# Mutations in a minibinder against a Rhizoctonia solani CSD domain-containing protein

The starting design is an 89-residue minibinder for which no reliable placement is predicted on its target, a CSD domain-containing protein from Rhizoctonia solani. All structures here are predicted, and every binding outcome is computed from their interfaces rather than measured.

Target sequence: MALKTGFVKWFNEVQGRGFITPDDGGSDVFVRHTSVVDRGPGRSALREGDRVSFEVSDTPKGPVATSVIKN

Starting design: SIFEVDVEVRAKGKSPEEVVREIEERVKRAVEEQLRREGVPAEVMIADDSPLRSLISRNIGEDVEFPGQMKIRVDGREYEVAVFVELIQ

Predicted starting complex, target first:
Amino acid sequence: MALKTGFVKWFNEVQGRGFITPDDGGSDVFVRHTSVVDRGPGRSALREGDRVSFEVSDTPKGPVATSVIKN
Amino acid sequence: SIFEVDVEVRAKGKSPEEVVREIEERVKRAVEEQLRREGVPAEVMIADDSPLRSLISRNIGEDVEFPGQMKIRVDGREYEVAVFVELIQ
């Protein structure tokens, strides 16, 4: 899978979930806090506007980000 | 940007269109209630349900959970809603 870049469109820090908008113009990609590398404790792994590098797993439920790294 | 809604829908015997309408009604009501609690009551209109509709069509007929997105309009402005859907047969 090719590594992609983008930004966090929104992220709910309480529930640990949100969406990333890819720089390449693809569909928004779902992300959970558990997919973020070196996220620290808790669910507040990302914030709206963060620049990220990530991989995408295509699932029947839509694309999901994995191996998310904050840049 | 900024609304999140969790919706559980009993889907057995319903078309994808019926499921979408039920979700939209639940989203409208949930957001209107939130706005009322915040002291800024306003009518919520559905602006774009196409991403949600696509996901529903692909997943109907199974017990499944998935994240969806849609757009609503409040006082002439569009807002995004993350809709976390659970379909139950």
């Amino acid at each position: 899978m090719a590594l992609k870049t983008g930004f966090v469109k929104w992220f709910n820090e309480v529930q640990g979930r949100g969406f990333i908008t890819p720089d390449d113009g693809g569909s928004d990609v779902f992300v959970r806090h558990t997919s973020v590398v070196d996220r620290g404790p808790g669910r507040s792994a990302l914030r709206e506007g963060d620049r990220v590098s990530f991989e995408v797993s295509d699932t029947p439920k839509g694309p999901v980000a994995t191996s998310v790294i904050k840049n | 940007s900024i609304f999140e809604v969790d919706v559980e829908v009993r889907a057995k015997g319903k078309s994808p269109e019926e499921v979408v309408r039920e979700i939209e009604e639940r989203v409208k009501r949930a957001v209107e209630e939130q706005l009322r609690r915040e002291g800024v009551p306003a009518e919520v209109m559905i602006a774009d349900d196409s991403p949600l509709r696509s996901l529903i069509s692909r997943n109907i007929g199974e017990d499944v959970e998935f994240p969806g997105q849609m757009k609503i309009r409040v006082d002439g402005r569009e807002y995004e809603v993350a809709v976390f859907v659970e379909l139950i047969q």

Candidate 1. Lys12Arg alters a binder loop, whose contacts are unknown without a dependable pose. If it is introduced, binding is predicted to stay about the same. The swap preserves the positive charge, the placement remains uncertain, and the starting design is retained.

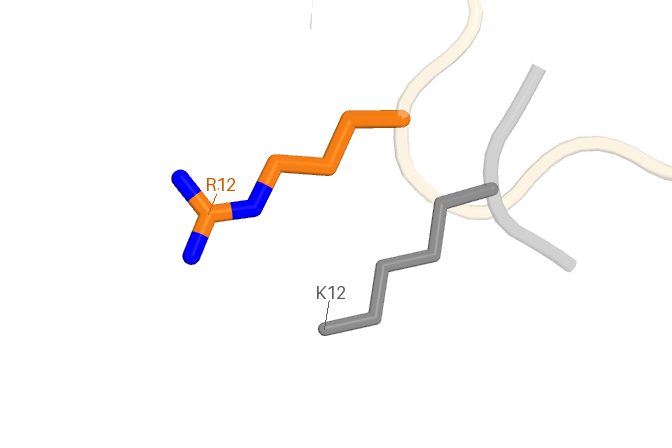
Lys12Arg has no target residue near enough to draw; close-ups show the old side chain in gray, the new in orange and target residues in blue. These views use one predicted model apiece and draw its polar contacts as dashes; the text follows the consensus of the predictions, so the two can differ.

Candidate 2. Pro67Gln replaces a proline in binder strand 3, also without assignable contacts. Predicted binding by this variant resembles that of the starting design. The complex is still poorly defined, and the mutation is dropped.

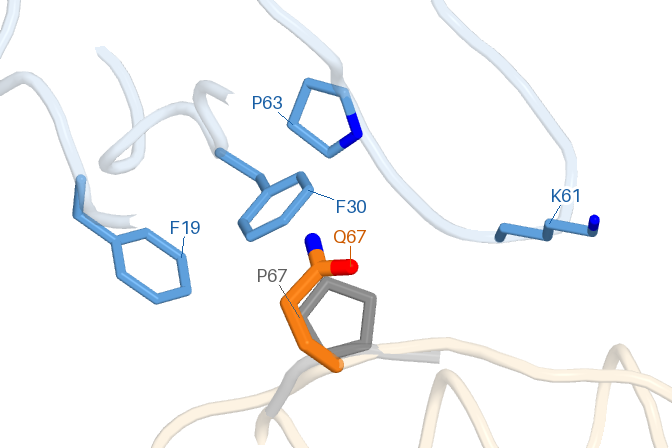
Pro67Gln with target Phe19, Phe30, Lys61 and Pro63.

Candidate 3. Phe84Leu removes an aromatic ring of unknown partners from binder strand 4. For this binder, the modelled association is disfavored relative to the starting design. Neither is placed reliably, so contacts cannot explain the loss, and Phe84 stays.

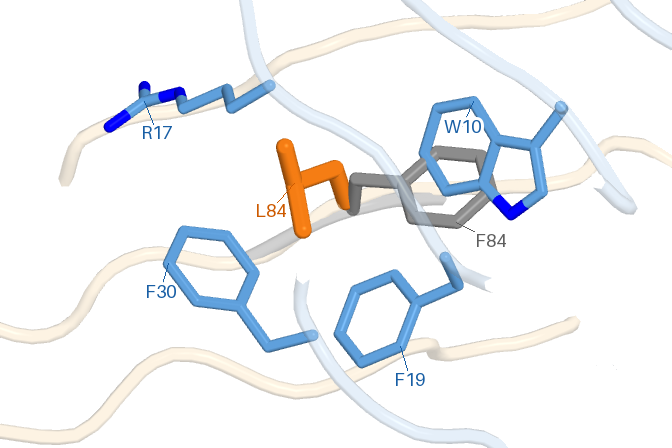
Phe84Leu, with the old binder overlaid on the new pose, beside target Trp10, Arg17, Phe19 and Phe30.

Candidate 4. Ile23Thr+Glu80Asp changes binder helix 1 and strand 4, where neither old residue has defined contacts. Grafting the pair onto the starting design improves its predicted grip, and both are carried forward. The binder now has a credible pose, with Asp80 resting against target Lys9 in a salt bridge and Thr23 making no lasting target contact. The shorter acid may suit this lysine, but neither mutation is tested alone, so neither can take the credit.

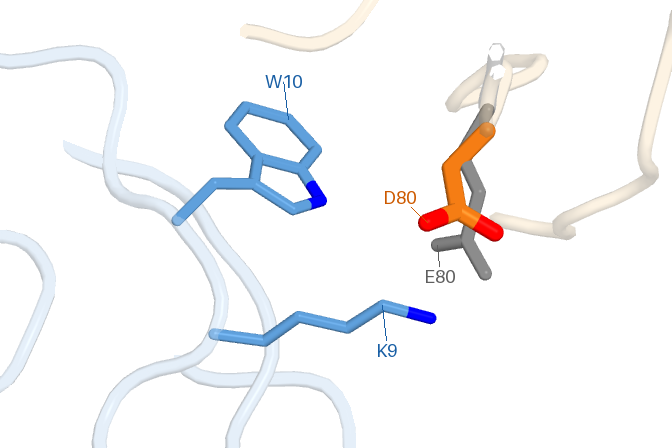
Glu80Asp with target Lys9 and Trp10.

Candidate 5. Gln69Tyr replaces a strand 3 residue that hydrogen-bonds to target Lys9 and Asp28 and lies against target Phe19. This mutation in the binding region is predicted to disfavor binding and is dropped. The pose becomes uncertain again, perhaps because a bulky, rigid ring fits poorly where a flexible chain sat.

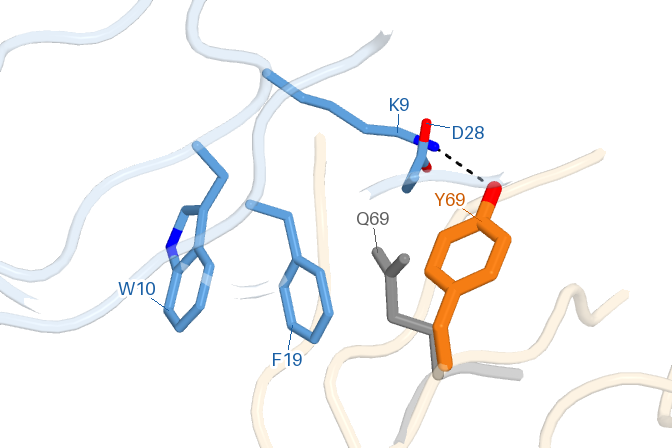
Gln69Tyr with target Lys9, Trp10, Phe19 and Asp28.

Candidate 6. Phe84Gln changes the binder ring that now nestles against target Trp10, Arg17 and Phe30. If it is introduced, binding is expected to weaken greatly, so Phe84 stays. The variant has no dependable placement. Since leucine also fares worse, the site probably wants a broad aromatic face, which can pack with both rings and arginine, beyond mere hydrophobicity.

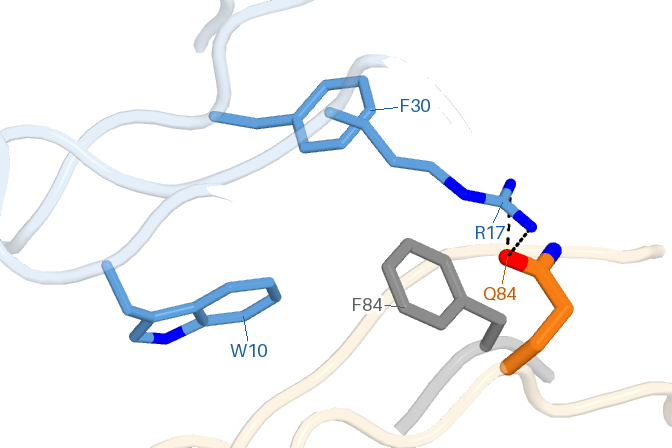
Phe84Gln with target Trp10, Arg17 and Phe30.

Candidate 7. Gln69Met again replaces the glutamine that touches target Phe19 and hydrogen-bonds to target Lys9 and Asp28. Predicted binding far surpasses that of the best design so far, and the mutation is kept. Met69 gives up the hydrogen bonds but still meets target Phe19, which binder Ala82 now contacts too. A flexible nonpolar chain probably adapts to this aromatic surface better than a polar amide or a rigid tyrosine.

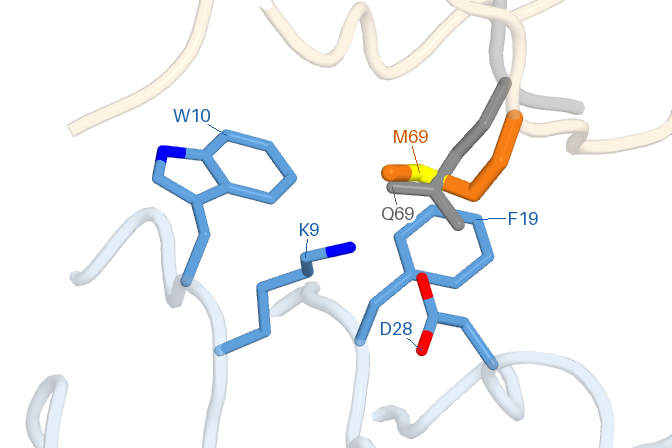
Gln69Met with target Lys9, Trp10, Phe19 and Asp28.

Candidate 8. Ser54Glu adds negative charge at a helix 2 position with no persistent target contact. The computed association is on par with the best design so far, which stands. The glutamate finds no steady partner either, which likely explains the indifference.

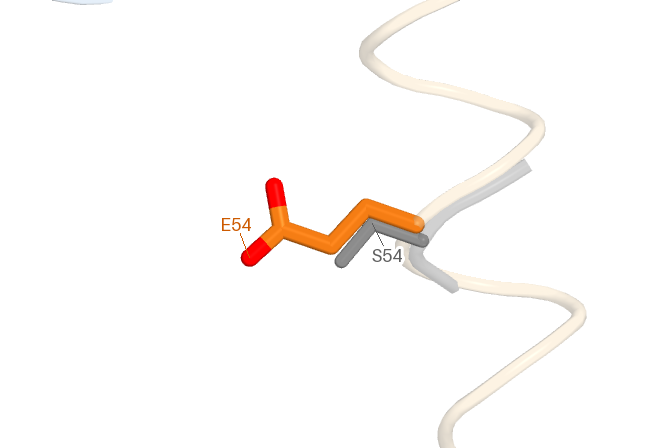
Ser54Glu, with no target residue within drawing range.

Candidate 9. Arg26Lys exchanges basic residues in helix 1, where the arginine does not consistently reach the target. Grafting it onto the best design so far leaves the predicted grip essentially unchanged. Lysine is equally uninvolved in the interface and is not adopted.

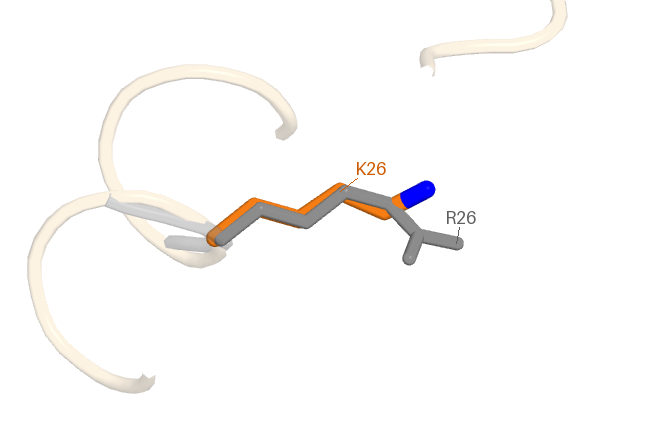
Arg26Lys, with no target residue close enough to show.

Candidate 10. Gly68Thr adds a side chain at a strand 3 position that only grazes target Phe19. This mutation is predicted to favor binding and is carried forward. Thr68 touches that ring just as lightly, so contacts do not explain the gain. One possibility is that β-branched threonine, which suits strands better than glycine, steadies the segment between binder Pro67 and Met69.

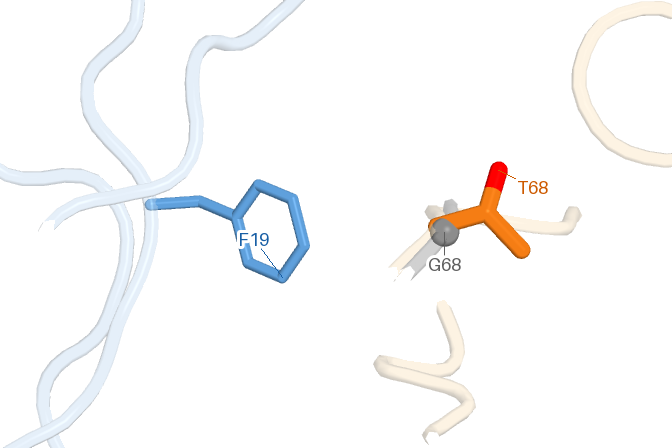
Gly68Thr with target Phe19.

Candidate 11. Lys14Arg alters a binder loop residue that has no stable target partner. If it is introduced, binding is expected to stay about the same. Arginine likewise makes no lasting contact and carries the same charge, and the lysine is retained.

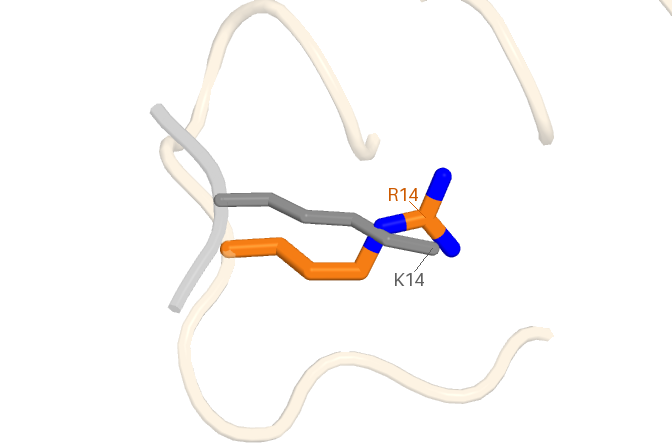
Lys14Arg, with no target residue near enough to draw.

Candidate 12. Arg58Thr+Ala82Pro changes two interface residues. In helix 2, Arg58 hydrogen-bonds to the backbone of target Thr59 and leans on target Pro60, while in strand 4, Ala82 sits against target Trp10 and Phe19. Predicted binding trails that of the best design so far, and the pair is dropped. Both new residues keep their packing partners, but the hydrogen bond disappears and binder Asp80 now lies near the like-charged target Asp28. The lost bond, charge repulsion or distortion of the strand by proline could each contribute.

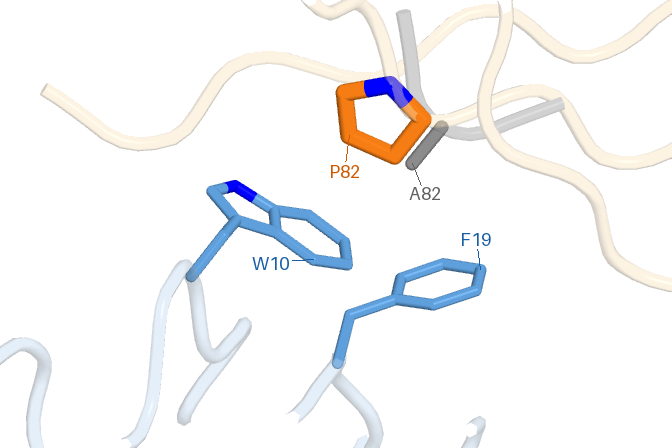
Ala82Pro with target Trp10 and Phe19.

Candidate 13. Glu65Met removes a strand 3 acid that only brushes target Lys61. For this binder, the modelled association is on par with the best design so far, and Glu65 stays. Methionine makes the same marginal contact, suggesting that the charge here contributes little.

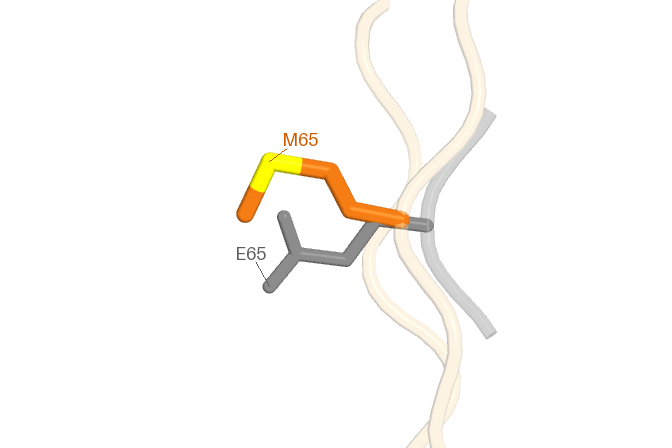
Glu65Met, with no target residue within drawing range.

Candidate 14. Ser54Glu returns, now alongside Thr68, with the serine still lacking a regular target contact. Adding it leaves the predicted grip about the same. The glutamate again forms no steady interaction with the target and is not kept.

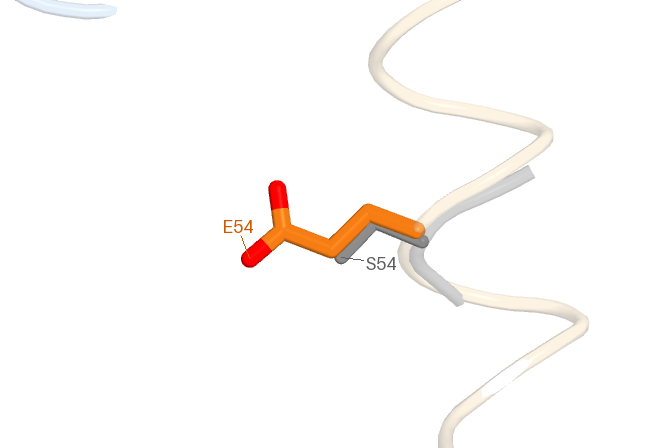
Ser54Glu, with no target residue close enough to show.

Candidate 15. Met69Tyr+Ala82Ile enlarges two binder residues, Met69 against target Lys9 and Phe19, and Ala82 against target Trp10 and Phe19. Together these mutations are predicted to disfavor binding strongly, and both are dropped. The binder can no longer be placed with confidence, plausibly because of crowding over target Phe19. Tyrosine at position 69 also fares worse in candidate 5, but the share due to isoleucine is unknown.

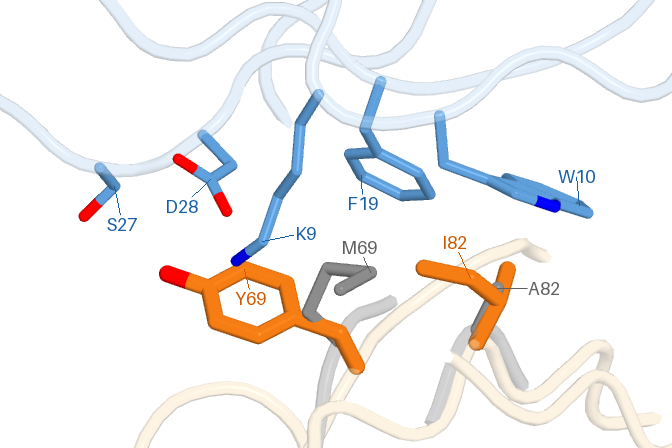
Met69Tyr+Ala82Ile with target Lys9, Trp10, Phe19, Ser27 and Asp28.

Candidate 16. Ser57Ala removes a helix 2 hydroxyl that has no sustained contact with the target. If it is introduced, computed binding stays about the same. Alanine does not engage the target either, and the serine remains.

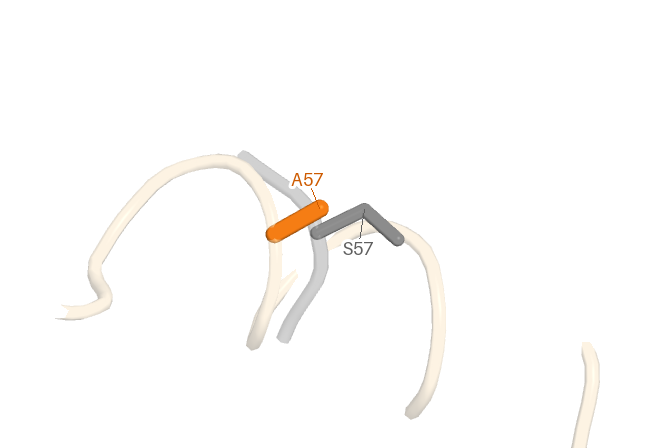
Ser57Ala, with no target residue near enough to draw.

Candidate 17. Pro67Glu replaces the strand 3 proline that rests on target Phe30. Predicted binding falls behind that of the best design so far, so proline stays. Glu67 reaches both target Phe19 and Phe30, but holding a charge against these nonpolar rings probably costs more than the added contact returns. Uncharged glutamine makes little difference in candidate 2, though that design lacks a defined pose.

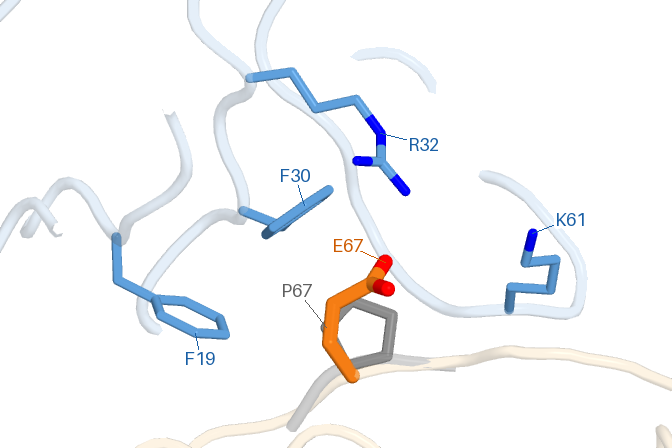
Pro67Glu with target Phe19, Phe30, Arg32 and Lys61.

Candidate 18. Phe66Trp enlarges a strand 3 ring that lies against target Lys61. The predicted association is strongly disfavored relative to the best design so far, and the mutation is dropped. Trp66 still meets that lysine, and binder Glu65 gains a salt bridge to target Arg17. However, binder Leu55 loses its contact with target Lys61, and binder Asn59 loses its hydrogen bond to the backbone of target Pro60. The larger ring may push helix 2 away from this target loop.

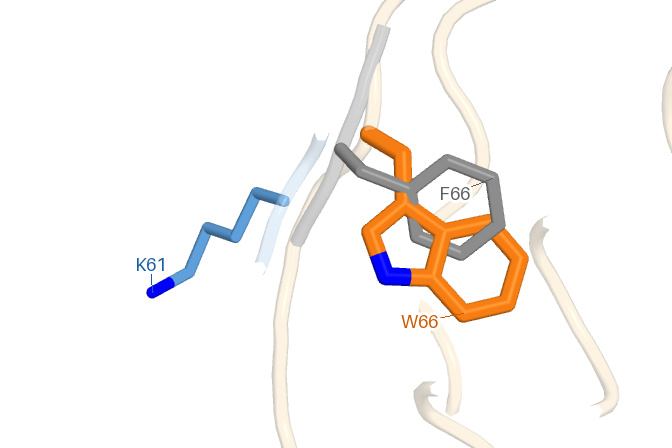
Phe66Trp with target Lys61.

The best design overall is candidate 10, which carries Ile23Thr+Gly68Thr+Gln69Met+Glu80Asp. Its predicted binding is far better than that of the starting design, and its interface is modelled with confidence.

Final design: SIFEVDVEVRAKGKSPEEVVRETEERVKRAVEEQLRREGVPAEVMIADDSPLRSLISRNIGEDVEFPTMMKIRVDGREYDVAVFVELIQ

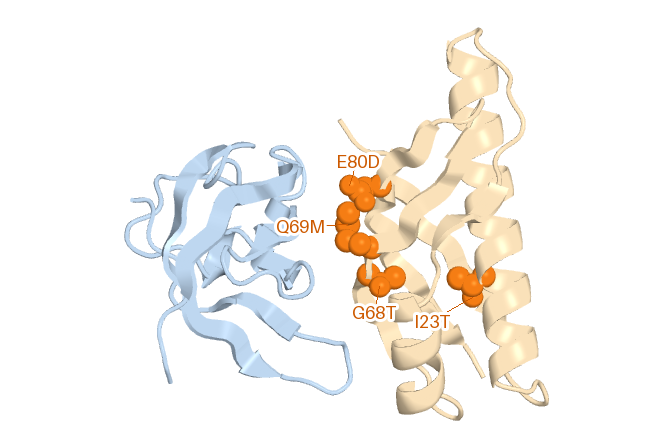
The whole final complex, with the target in pale blue, the binder in pale orange and side chains that differ from the start as orange spheres.

The predictions favor a binder that covers the target's aromatic strand face, formed by Trp10, Phe19 and Phe30, with closely fitting nonpolar side chains. On the binder, this means an aromatic Phe84, a flexible Met69, an uncharged Pro67 and probably a small Ala82, with Ile2 also touching target Trp10. Threonine is favored over glycine at binder position 68, possibly for strand support.

Acidic binder residues meet the basic residues around this patch: Asp80 pairs with target Lys9, and Glu4 and Asp6 pair with target Arg17. Binder Glu4 also packs against target Trp10 and hydrogen-bonds to target Asn12. At the target's loop, binder Leu55, Val64 and Phe66 pack against target Lys61, while binder Arg58 and Asn59 hydrogen-bond to the backbone. Binder Lys71 lies near the like-charged target Lys9, with an untested effect.

The predictions argue against leucine or glutamine at binder position 84, tyrosine at 69, tryptophan at 66 and glutamate at 67, as well as the pairs Arg58Thr+Ala82Pro and Met69Tyr+Ala82Ile. The mutations tried at binder positions 12, 14, 26, 54, 57 and 65 make little predicted difference.